User: What surface does this nanobody cover on its target, a bacterial thiamine-phosphate synthase?

Target: MFDLKKLIEKEKFVLYVVTDDKFLPQSAGRKDISKIKEIVRRCKDGGVKILQYRAKKLDMFIQLKQAEEMKYECEKEGIFFFVNDRADLAYIIGENKIHIGQEDIPPEKLKEKFNDFIIGLSTHNIRQVKDAMKKKHLLNYISFGPIFKTKTKENPYPTTGIENLKRAIKLSDLPVVAIGGINYDNIDKVVKASARAVAVISYILENPKEIEKRSQKLIKKALENMS

Starting binder: QVQLVESGGGLVQAGGSLRLSCAASGFTIRGEAMAWYRQAPGKEREWVAAILSYSGRTKYADSVKGRFTISRDNAKNTVYLQMNSLKPEDTAVYYCYVLYDGEYWGQGTQVTVSA

Modelled complex:
Amino acid sequence: MFDLKKLIEKEKFVLYVVTDDKFLPQSAGRKDISKIKEIVRRCKDGGVKILQYRAKKLDMFIQLKQAEEMKYECEKEGIFFFVNDRADLAYIIGENKIHIGQEDIPPEKLKEKFNDFIIGLSTHNIRQVKDAMKKKHLLNYISFGPIFKTKTKENPYPTTGIENLKRAIKLSDLPVVAIGGINYDNIDKVVKASARAVAVISYILENPKEIEKRSQKLIKKALENMS
Amino acid sequence: QVQLVESGGGLVQAGGSLRLSCAASGFTIRGEAMAWYRQAPGKEREWVAAILSYSGRTKYADSVKGRFTISRDNAKNTVYLQMNSLKPEDTAVYYCYVLYDGEYWGQGTQVTVSA
């Protein structure tokens, strides 16, 4: 059973990759589905431990096909797989690991129907972290961000910065996944703030041929700056 | 403590059958992603068959599809690999695998298929 706390204990640092419509194939055709396999393989070789399927704009039939393939390839490669937002998509493809945001169906309601779902929750400020702790028994982890400015996601929330990341980690009884604008140049600041799990979208996925190398470099720099 | 122990390997002639067993302890296999891998001499370990987490859907490598069947018995906490129509190319050490709170491997069981 997935447990992010135990995974961090085993790996020391966890790289979590999140997809986006910009970097996913645009269809469910055989050639595009095989690109999903290649993304997962390169993530595995790069040391990625968690991969989340996140698509906001692709048609649901395309999402279904891509998410099914990504789940299969992840479990074949030893990567933990999460579905973003959509409990219906997760249930249909037979996945119980879901990541939800503040605007999605709340954890309490999901657990009423899907008691065995493993839930990660996005937080964007200290108030949301404190609110999440009131329902921590329903959650596996929280994410916190955006830490830095990012162009990948439409995001109404201001950047949190490193100081609020430190506060969020200190206040949280759950593992915290730092997210938002994290790349090679700033990962040192993130791990010095005591983050031990980091989520990345564009830095890893924007150059498919570089996925492995960028993942390895990011993990190496994180490990070197943890003390 | 998560542990996987394979058994059922041995020597068999081409066209024959074997059933491998993987007894799990330290966790409950129900709902977990489990697989069989194999490694032939001088080759990299390769995936053979899997049961996906939560759904329980099974998947097979093209080289064994139609000949091998992965299954599990939750009451015995055991995963099986039924291998039919065996070929010399199936000769390998077979490893049981689980993706639980990390990756775990068994010690392997030797399967040898003679011409």

Advisor: It covers the target helix carrying Lys71, Tyr72 and Glu75, the adjoining Gly78 and Phe80, loops around Gly94 and Asp116, and the N-terminal stretch from Met1 to Lys10. All structures and binding outcomes here are computed, not measured. Numbering is sequential along each chain, with no antibody scheme.

User: In the binder's CDR3, Tyr97 only grazes target Glu75 and Gly78. Suppose Tyr97 to Arg were present. Would the binder be poorer?

Advisor: Yes, it is predicted to be poorer, so the start remains the running best. The nanobody adopts a different pose, with Arg97 forming a salt bridge to target Asp59 and lying against Phe61. The new charge may favor a competing site.

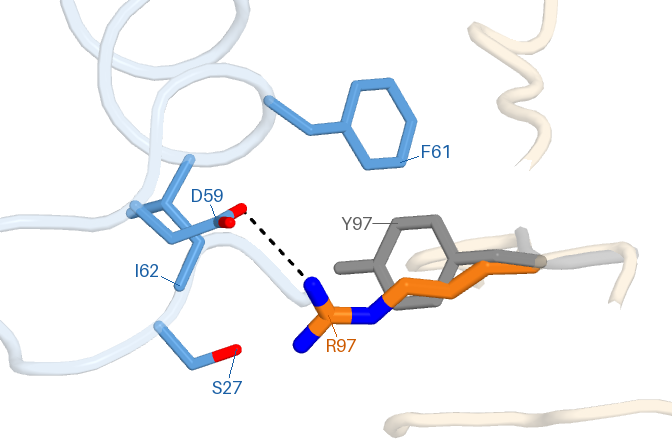
Tyr97 to Arg, with the old binder laid onto the new pose, shows the old side chain in gray, the new in orange, and target residues including Asp59 and Phe61 in blue. Dashes in these pictures mark polar contacts in a single prediction; some don't hold up in repeat predictions, and the text doesn't count them.

User: Leu52, in CDR2, rests against target Lys71 and Tyr72. Is the Leu52 to His mutant stronger than the running best, or weaker?

Advisor: Stronger, by prediction, and it becomes the running best. His52 keeps the Tyr72 contact and hydrogen-bonds to target Glu75, which leucine's side chain cannot do. A polar ring probably suits this partly aromatic, partly acidic patch. Target Tyr72 also gains a hydrogen bond from binder Arg57 and loses contact with binder Trp47.

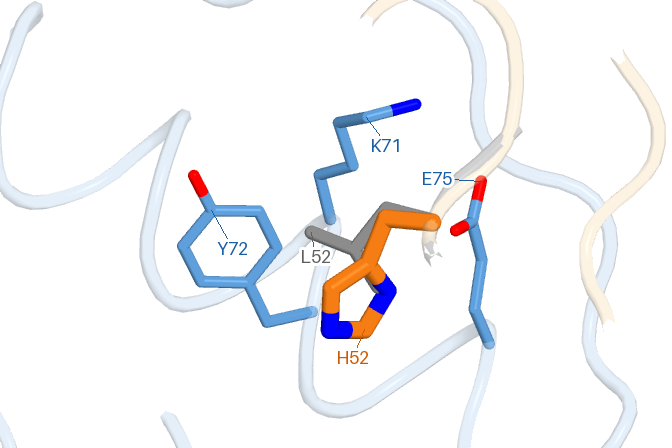
Leu52 to His is shown beside target Lys71, Tyr72 and Glu75.

User: Tyr100, in CDR3, leans on target Met1. Is binding better after Tyr100 to Trp, or not?

Advisor: Predicted binding is worse, so tyrosine stays. Tryptophan also lies against Met1, and the contacts leave the loss unexplained.

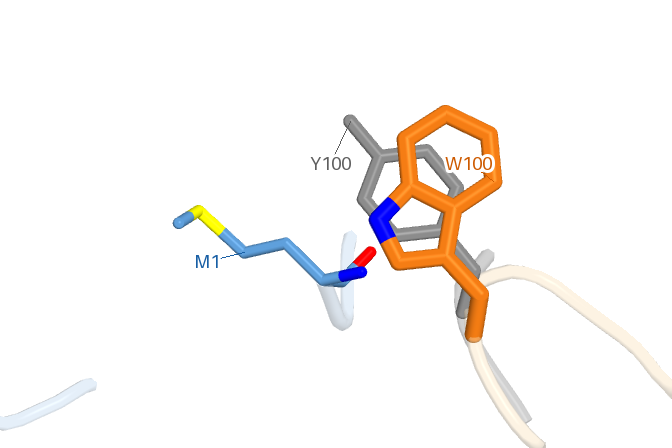
Tyr100 to Trp is shown beside target Met1.

User: Binder His52 touches target Tyr72 and bonds to Glu75, while binder Ser55 meets target Gly94. Does His52 to Leu with Ser55 to Thr hurt binding?

Advisor: Yes, it badly hurts predicted binding, and neither is kept. Thr55 still meets Gly94, but Leu52 hardly reaches Tyr72 or Glu75. The binder also loses Ser53's backbone hydrogen bond to target Lys71, Tyr54's bond to target Asp116 and Asp101's salt bridge to target Lys10. CDR2 may sit less well, though neither substitution can be blamed alone.

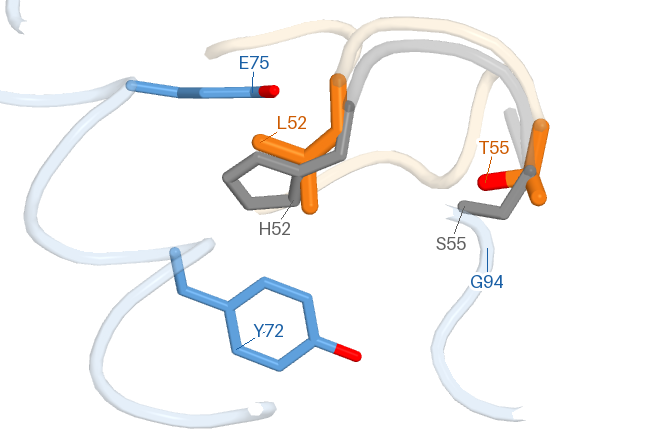
His52 to Leu and Ser55 to Thr appear with target Tyr72, Glu75 and Gly94.

User: Framework Lys59 contacts target Tyr72, and CDR3 Asp101 pairs with target Lys10. Is Lys59 to Arg with Asp101 to Gln a gain or a loss, in your view?

Advisor: A predicted gain, and both enter the running best. Arg59 stays against Tyr72, although near the like charge of target Lys37. Gln101 trades the salt bridge for a hydrogen bond to the target's Met1 backbone and contact with Asp3 and Lys6, while binder Tyr104 loses its hydrogen bond to Lys10. A neutral amide may suit this mixed-charge stretch, but this pair cannot apportion the credit.

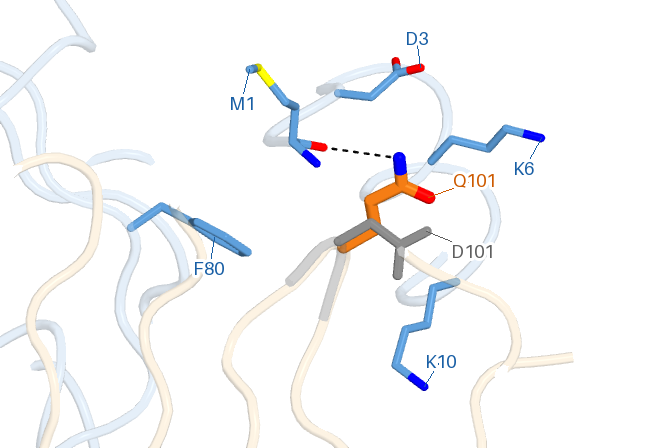
Asp101 to Gln appears with target Met1, Asp3, Lys6 and Lys10.

User: CDR3 Leu99 sits against target Gly78 and Phe80. Suppose Leu99 to Ile were present. Would the binder be poorer?

Advisor: Yes, far poorer in the prediction, so leucine stays. Ile99 touches the same residues, and binder Tyr97 and Gln101 even add hydrogen bonds to the target backbone. The contacts do not explain the drop; perhaps branching close to the backbone fits poorly here.

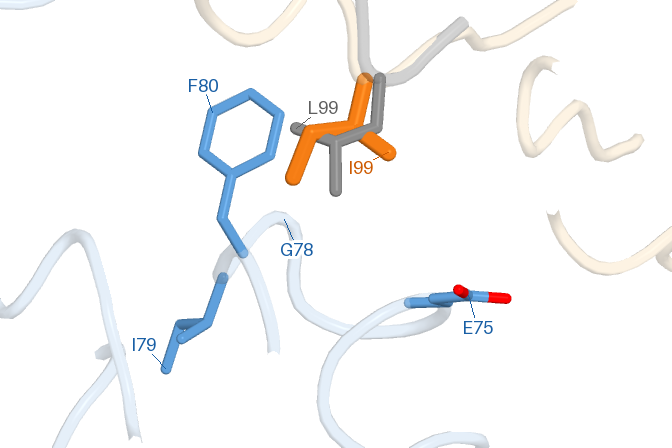
Leu99 to Ile is shown near target Gly78 and Phe80.

User: CDR2 Tyr54 lies across target Gly94, Glu95, Asn96, Asp116 and Phe117, hydrogen-bonding to Asp116. Which describes Tyr54 to Phe: stronger than the running best, or weaker?

Advisor: Neither; it is predicted to bind about equally, and tyrosine stays. Phe54 loses the hydrogen bond and the Phe117 contact but keeps the rest, while binder Glu103 gains a salt bridge to target Lys44. The hydroxyl appears dispensable.

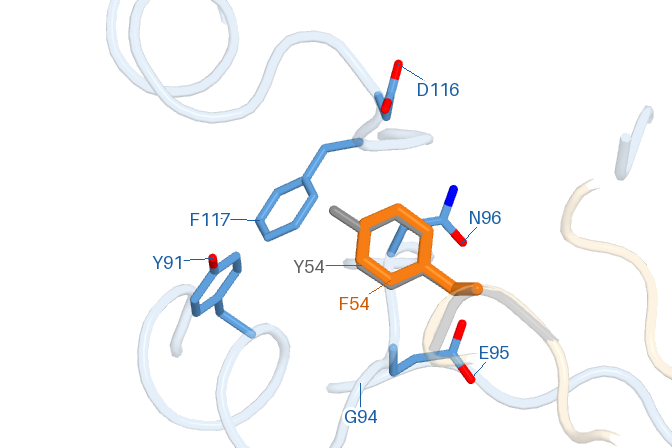
Tyr54 to Phe appears with target Gly94, Glu95, Asn96, Asp116 and Phe117.

User: In the present running best, His52 rests on target Tyr72. Is binding better after His52 to Leu alone?

Advisor: No, it is computed to be worse, so histidine remains. Leu52 touches target Lys71 and Tyr72, binder Arg57 bonds to the target's Ile92 backbone, and binder Glu103 pairs with target Lys44. Those additions do not account for a loss, but histidine again seems the better match for this helix.

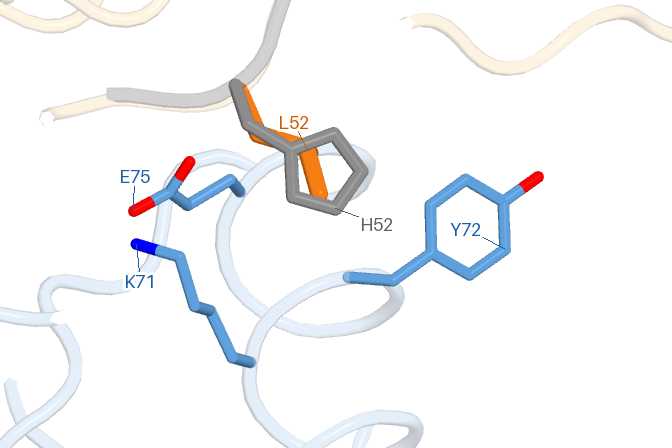
His52 to Leu is shown beside target Lys71, Tyr72 and Glu75.

User: Binder Tyr97 still only brushes target Glu75 and Gly78. Does Tyr97 to Arg hurt binding in this background?

Advisor: No, it helps predicted binding and joins the running best. Arg97 hydrogen-bonds to the backbone of target Glu75 and Lys76. Binder Leu99 now reaches Glu75, and binder Glu103 leaves target Gly78 and pairs with Lys44. Arginine plausibly suits the exposed carbonyls at a helix end. The same substitution changed the pose earlier, so the intervening changes may help hold the nanobody in place.

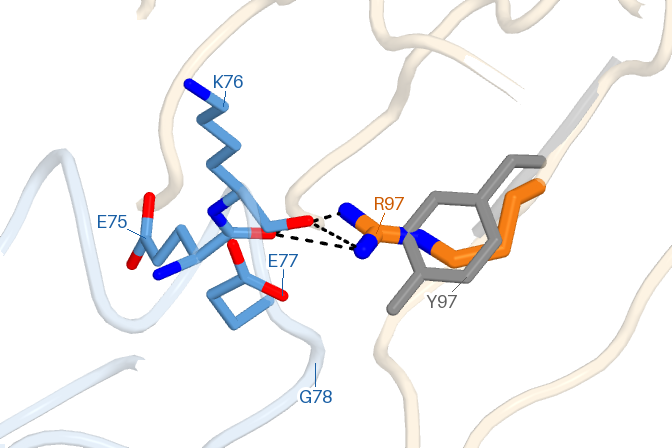
Tyr97 to Arg appears with target Glu75, Lys76, Glu77 and Gly78.

User: Binder Gln101 engages target Met1, Asp3 and Lys6, and binder Glu103 pairs with target Lys44. Is Gln101 to Asp with Glu103 to Ser a gain or a loss?

Advisor: A large predicted loss, so both are dropped. Asp101 only skims the target, Ser103 has no consistent partner, and binder Tyr104 comes off target Lys10. Together they seem to loosen CDR3's hold.

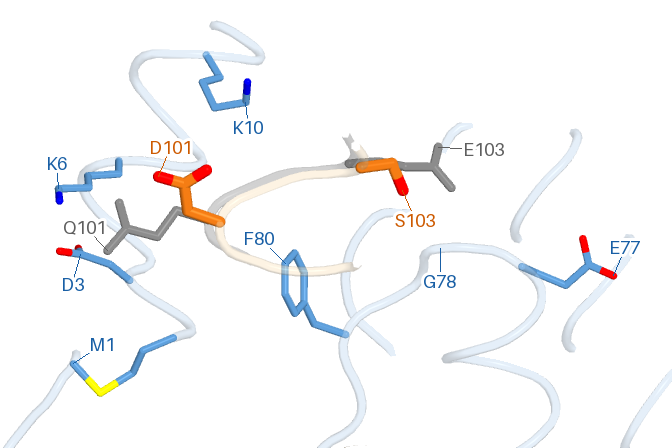
Gln101 to Asp and Glu103 to Ser appear with target Met1, Asp3, Lys6, Lys10 and Gly78.

User: Binder Ser53 hydrogen-bonds to target Lys71 and Glu75 through backbone and side chain, and binder Leu99 contacts target Glu75, Gly78 and Phe80. Suppose Ser53 to Arg and Leu99 to Ile were present. Would the binder be poorer?

Advisor: Yes, it is expected to be much poorer, and neither is kept. No reliable placement emerges, so new contacts cannot be described. Arginine may crowd the space serine fills, but Ile99 was already damaging alone, leaving arginine's share uncertain.

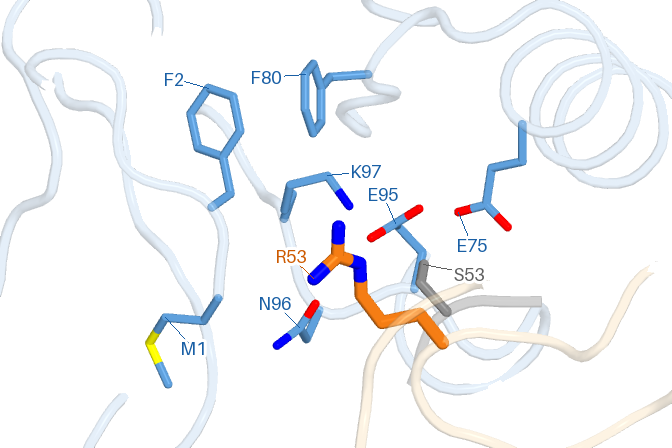
Ser53 to Arg, with the mutant laid onto the earlier design's pose, appears near target Glu75, Phe80 and Asn96.

User: Binder Tyr54 still spans the target's Gly94 and Asp116 loops, bonding to Asp116. With Arg97 in place, is Tyr54 to Phe stronger or weaker?

Advisor: Neither; modelled binding is about the same, and tyrosine stays. The ring again gives up the hydrogen bond and target Phe117 while touching both loops, suggesting that its packing matters more than its hydroxyl.

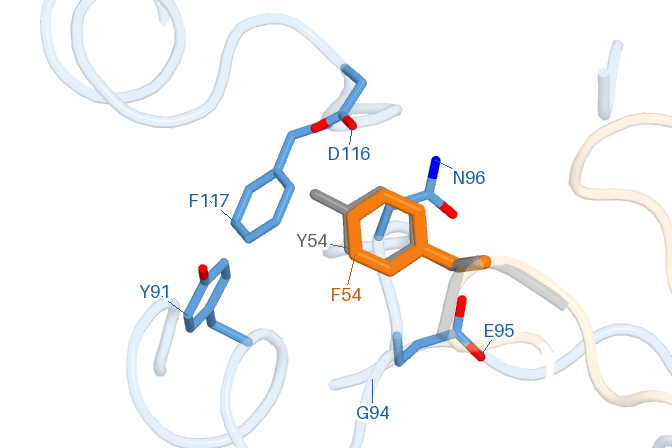
Tyr54 to Phe is shown among target Gly94, Asn96, Asp116 and Phe117.

User: Binder Leu99 nestles against target Glu75, Gly78 and Phe80. Is binding better after Leu99 to Phe, or not?

Advisor: It is predicted to be far worse, so leucine stays. Phe99 keeps Gly78 and Phe80 but exchanges Glu75 for target Ile79. Binder Arg57 gains target Ile93 and loses its hydrogen bond to Tyr72, while CDR3 loses contacts with target Asp3 and Lys10. Given isoleucine's result too, this site probably needs leucine's shape as well as its hydrophobicity.

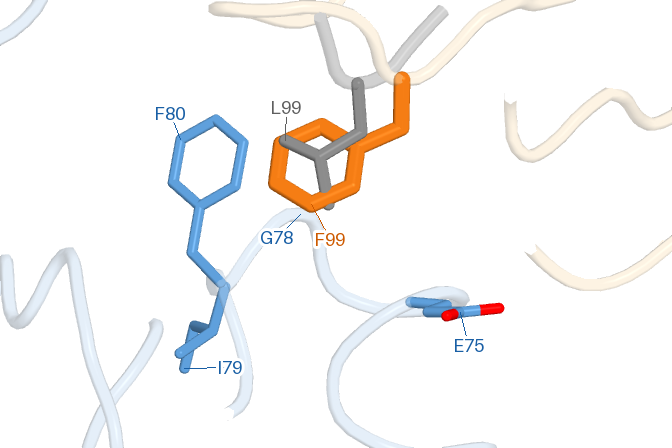
Leu99 to Phe appears with target Glu75, Gly78, Ile79 and Phe80.

User: CDR3 Tyr104 lies against target Lys10. Does Tyr104 to Glu hurt binding?

Advisor: Yes, predicted binding falls sharply, and tyrosine is retained. The mutant has no trustworthy pose. Although glutamate could in principle pair with lysine, it may be a poor replacement for a ring lying along that side chain.

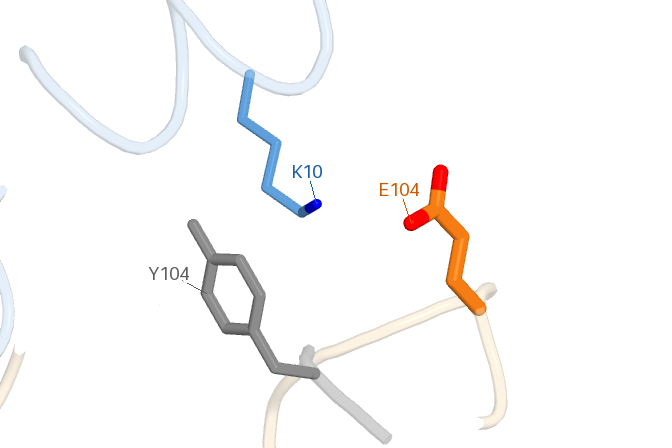
Tyr104 to Glu, with the mutant laid onto the earlier design's pose, appears beside target Lys10.

User: Binder His52 touches target Tyr72 and bonds to Glu75, while binder Arg97 bonds to the target backbone at Glu75 and Lys76. Is His52 to Gln with Arg97 to Trp a gain or a loss?

Advisor: Seemingly a loss, going by the prediction, so neither is adopted. Gln52 rests on target Lys71 and Trp97 on target Gly78, without the former hydrogen bonds. Losing those probably outweighs contacts gained elsewhere, though the two effects cannot be separated.

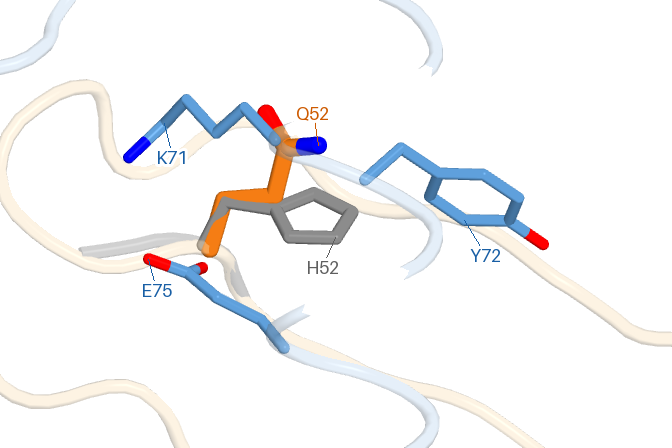
His52 to Gln is shown beside target Lys71, Tyr72 and Glu75.

User: Binder Gln101 bonds to the target's Met1 backbone and touches Asp3 and Lys6. Suppose Gln101 to Asp alone were present. Would the binder be poorer?

Advisor: Yes, poorer as modelled, so glutamine stays. Asp101 forms salt bridges with target Lys6 and Lys10, but the Met1 bond disappears, as does binder Glu103's bridge to target Lys44. Exposed charge pairs may not repay the cost of shedding water. This isolates glutamine's benefit, and suggests that Ser103 added to the larger loss of the earlier double mutant.

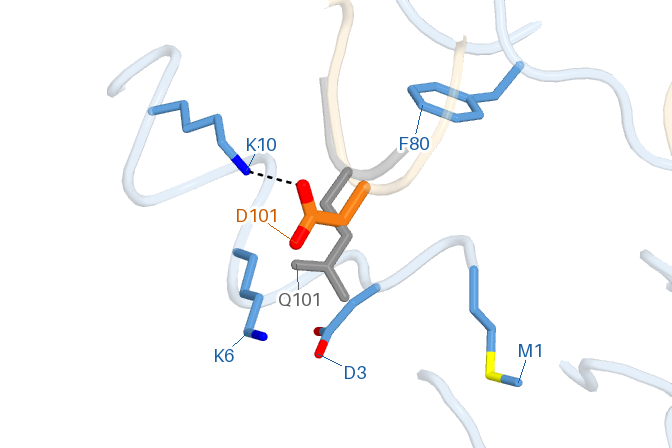
Gln101 to Asp appears with target Met1, Asp3, Lys6 and Lys10.

User: Which design is best overall?

Advisor: The one carrying Leu52 to His, Lys59 to Arg, Tyr97 to Arg and Asp101 to Gln. It is predicted to bind far better than the start, with a confidently modelled interface.

Final binder: QVQLVESGGGLVQAGGSLRLSCAASGFTIRGEAMAWYRQAPGKEREWVAAIHSYSGRTRYADSVKGRFTISRDNAKNTVYLQMNSLKPEDTAVYYCRVLYQGEYWGQGTQVTVSA

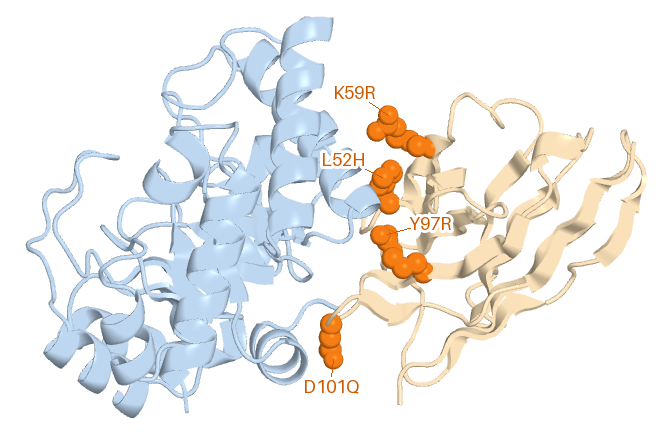
The whole final complex shows the target in pale blue and the binder in pale orange, with side chains that differ from the start as orange spheres.

User: What does this target want from a binder?

Advisor: The predictions favor hydrogen-bond donors around target Glu75: histidine at binder position 52 and, once the other retained substitutions are present, arginine at 97. Binder Ser53 bonds there too, though neither it nor Arg59 is assessed alone. Elsewhere on the binder, they favor tyrosine or phenylalanine at 54, leucine at 99, neutral glutamine at 101, tyrosine at 100 and 104, and probably glutamate at 103.

They disfavor leucine at 52, isoleucine or phenylalanine at 99, tryptophan at 100, and acidic side chains at 101 or 104, however inviting the target's nearby lysines look.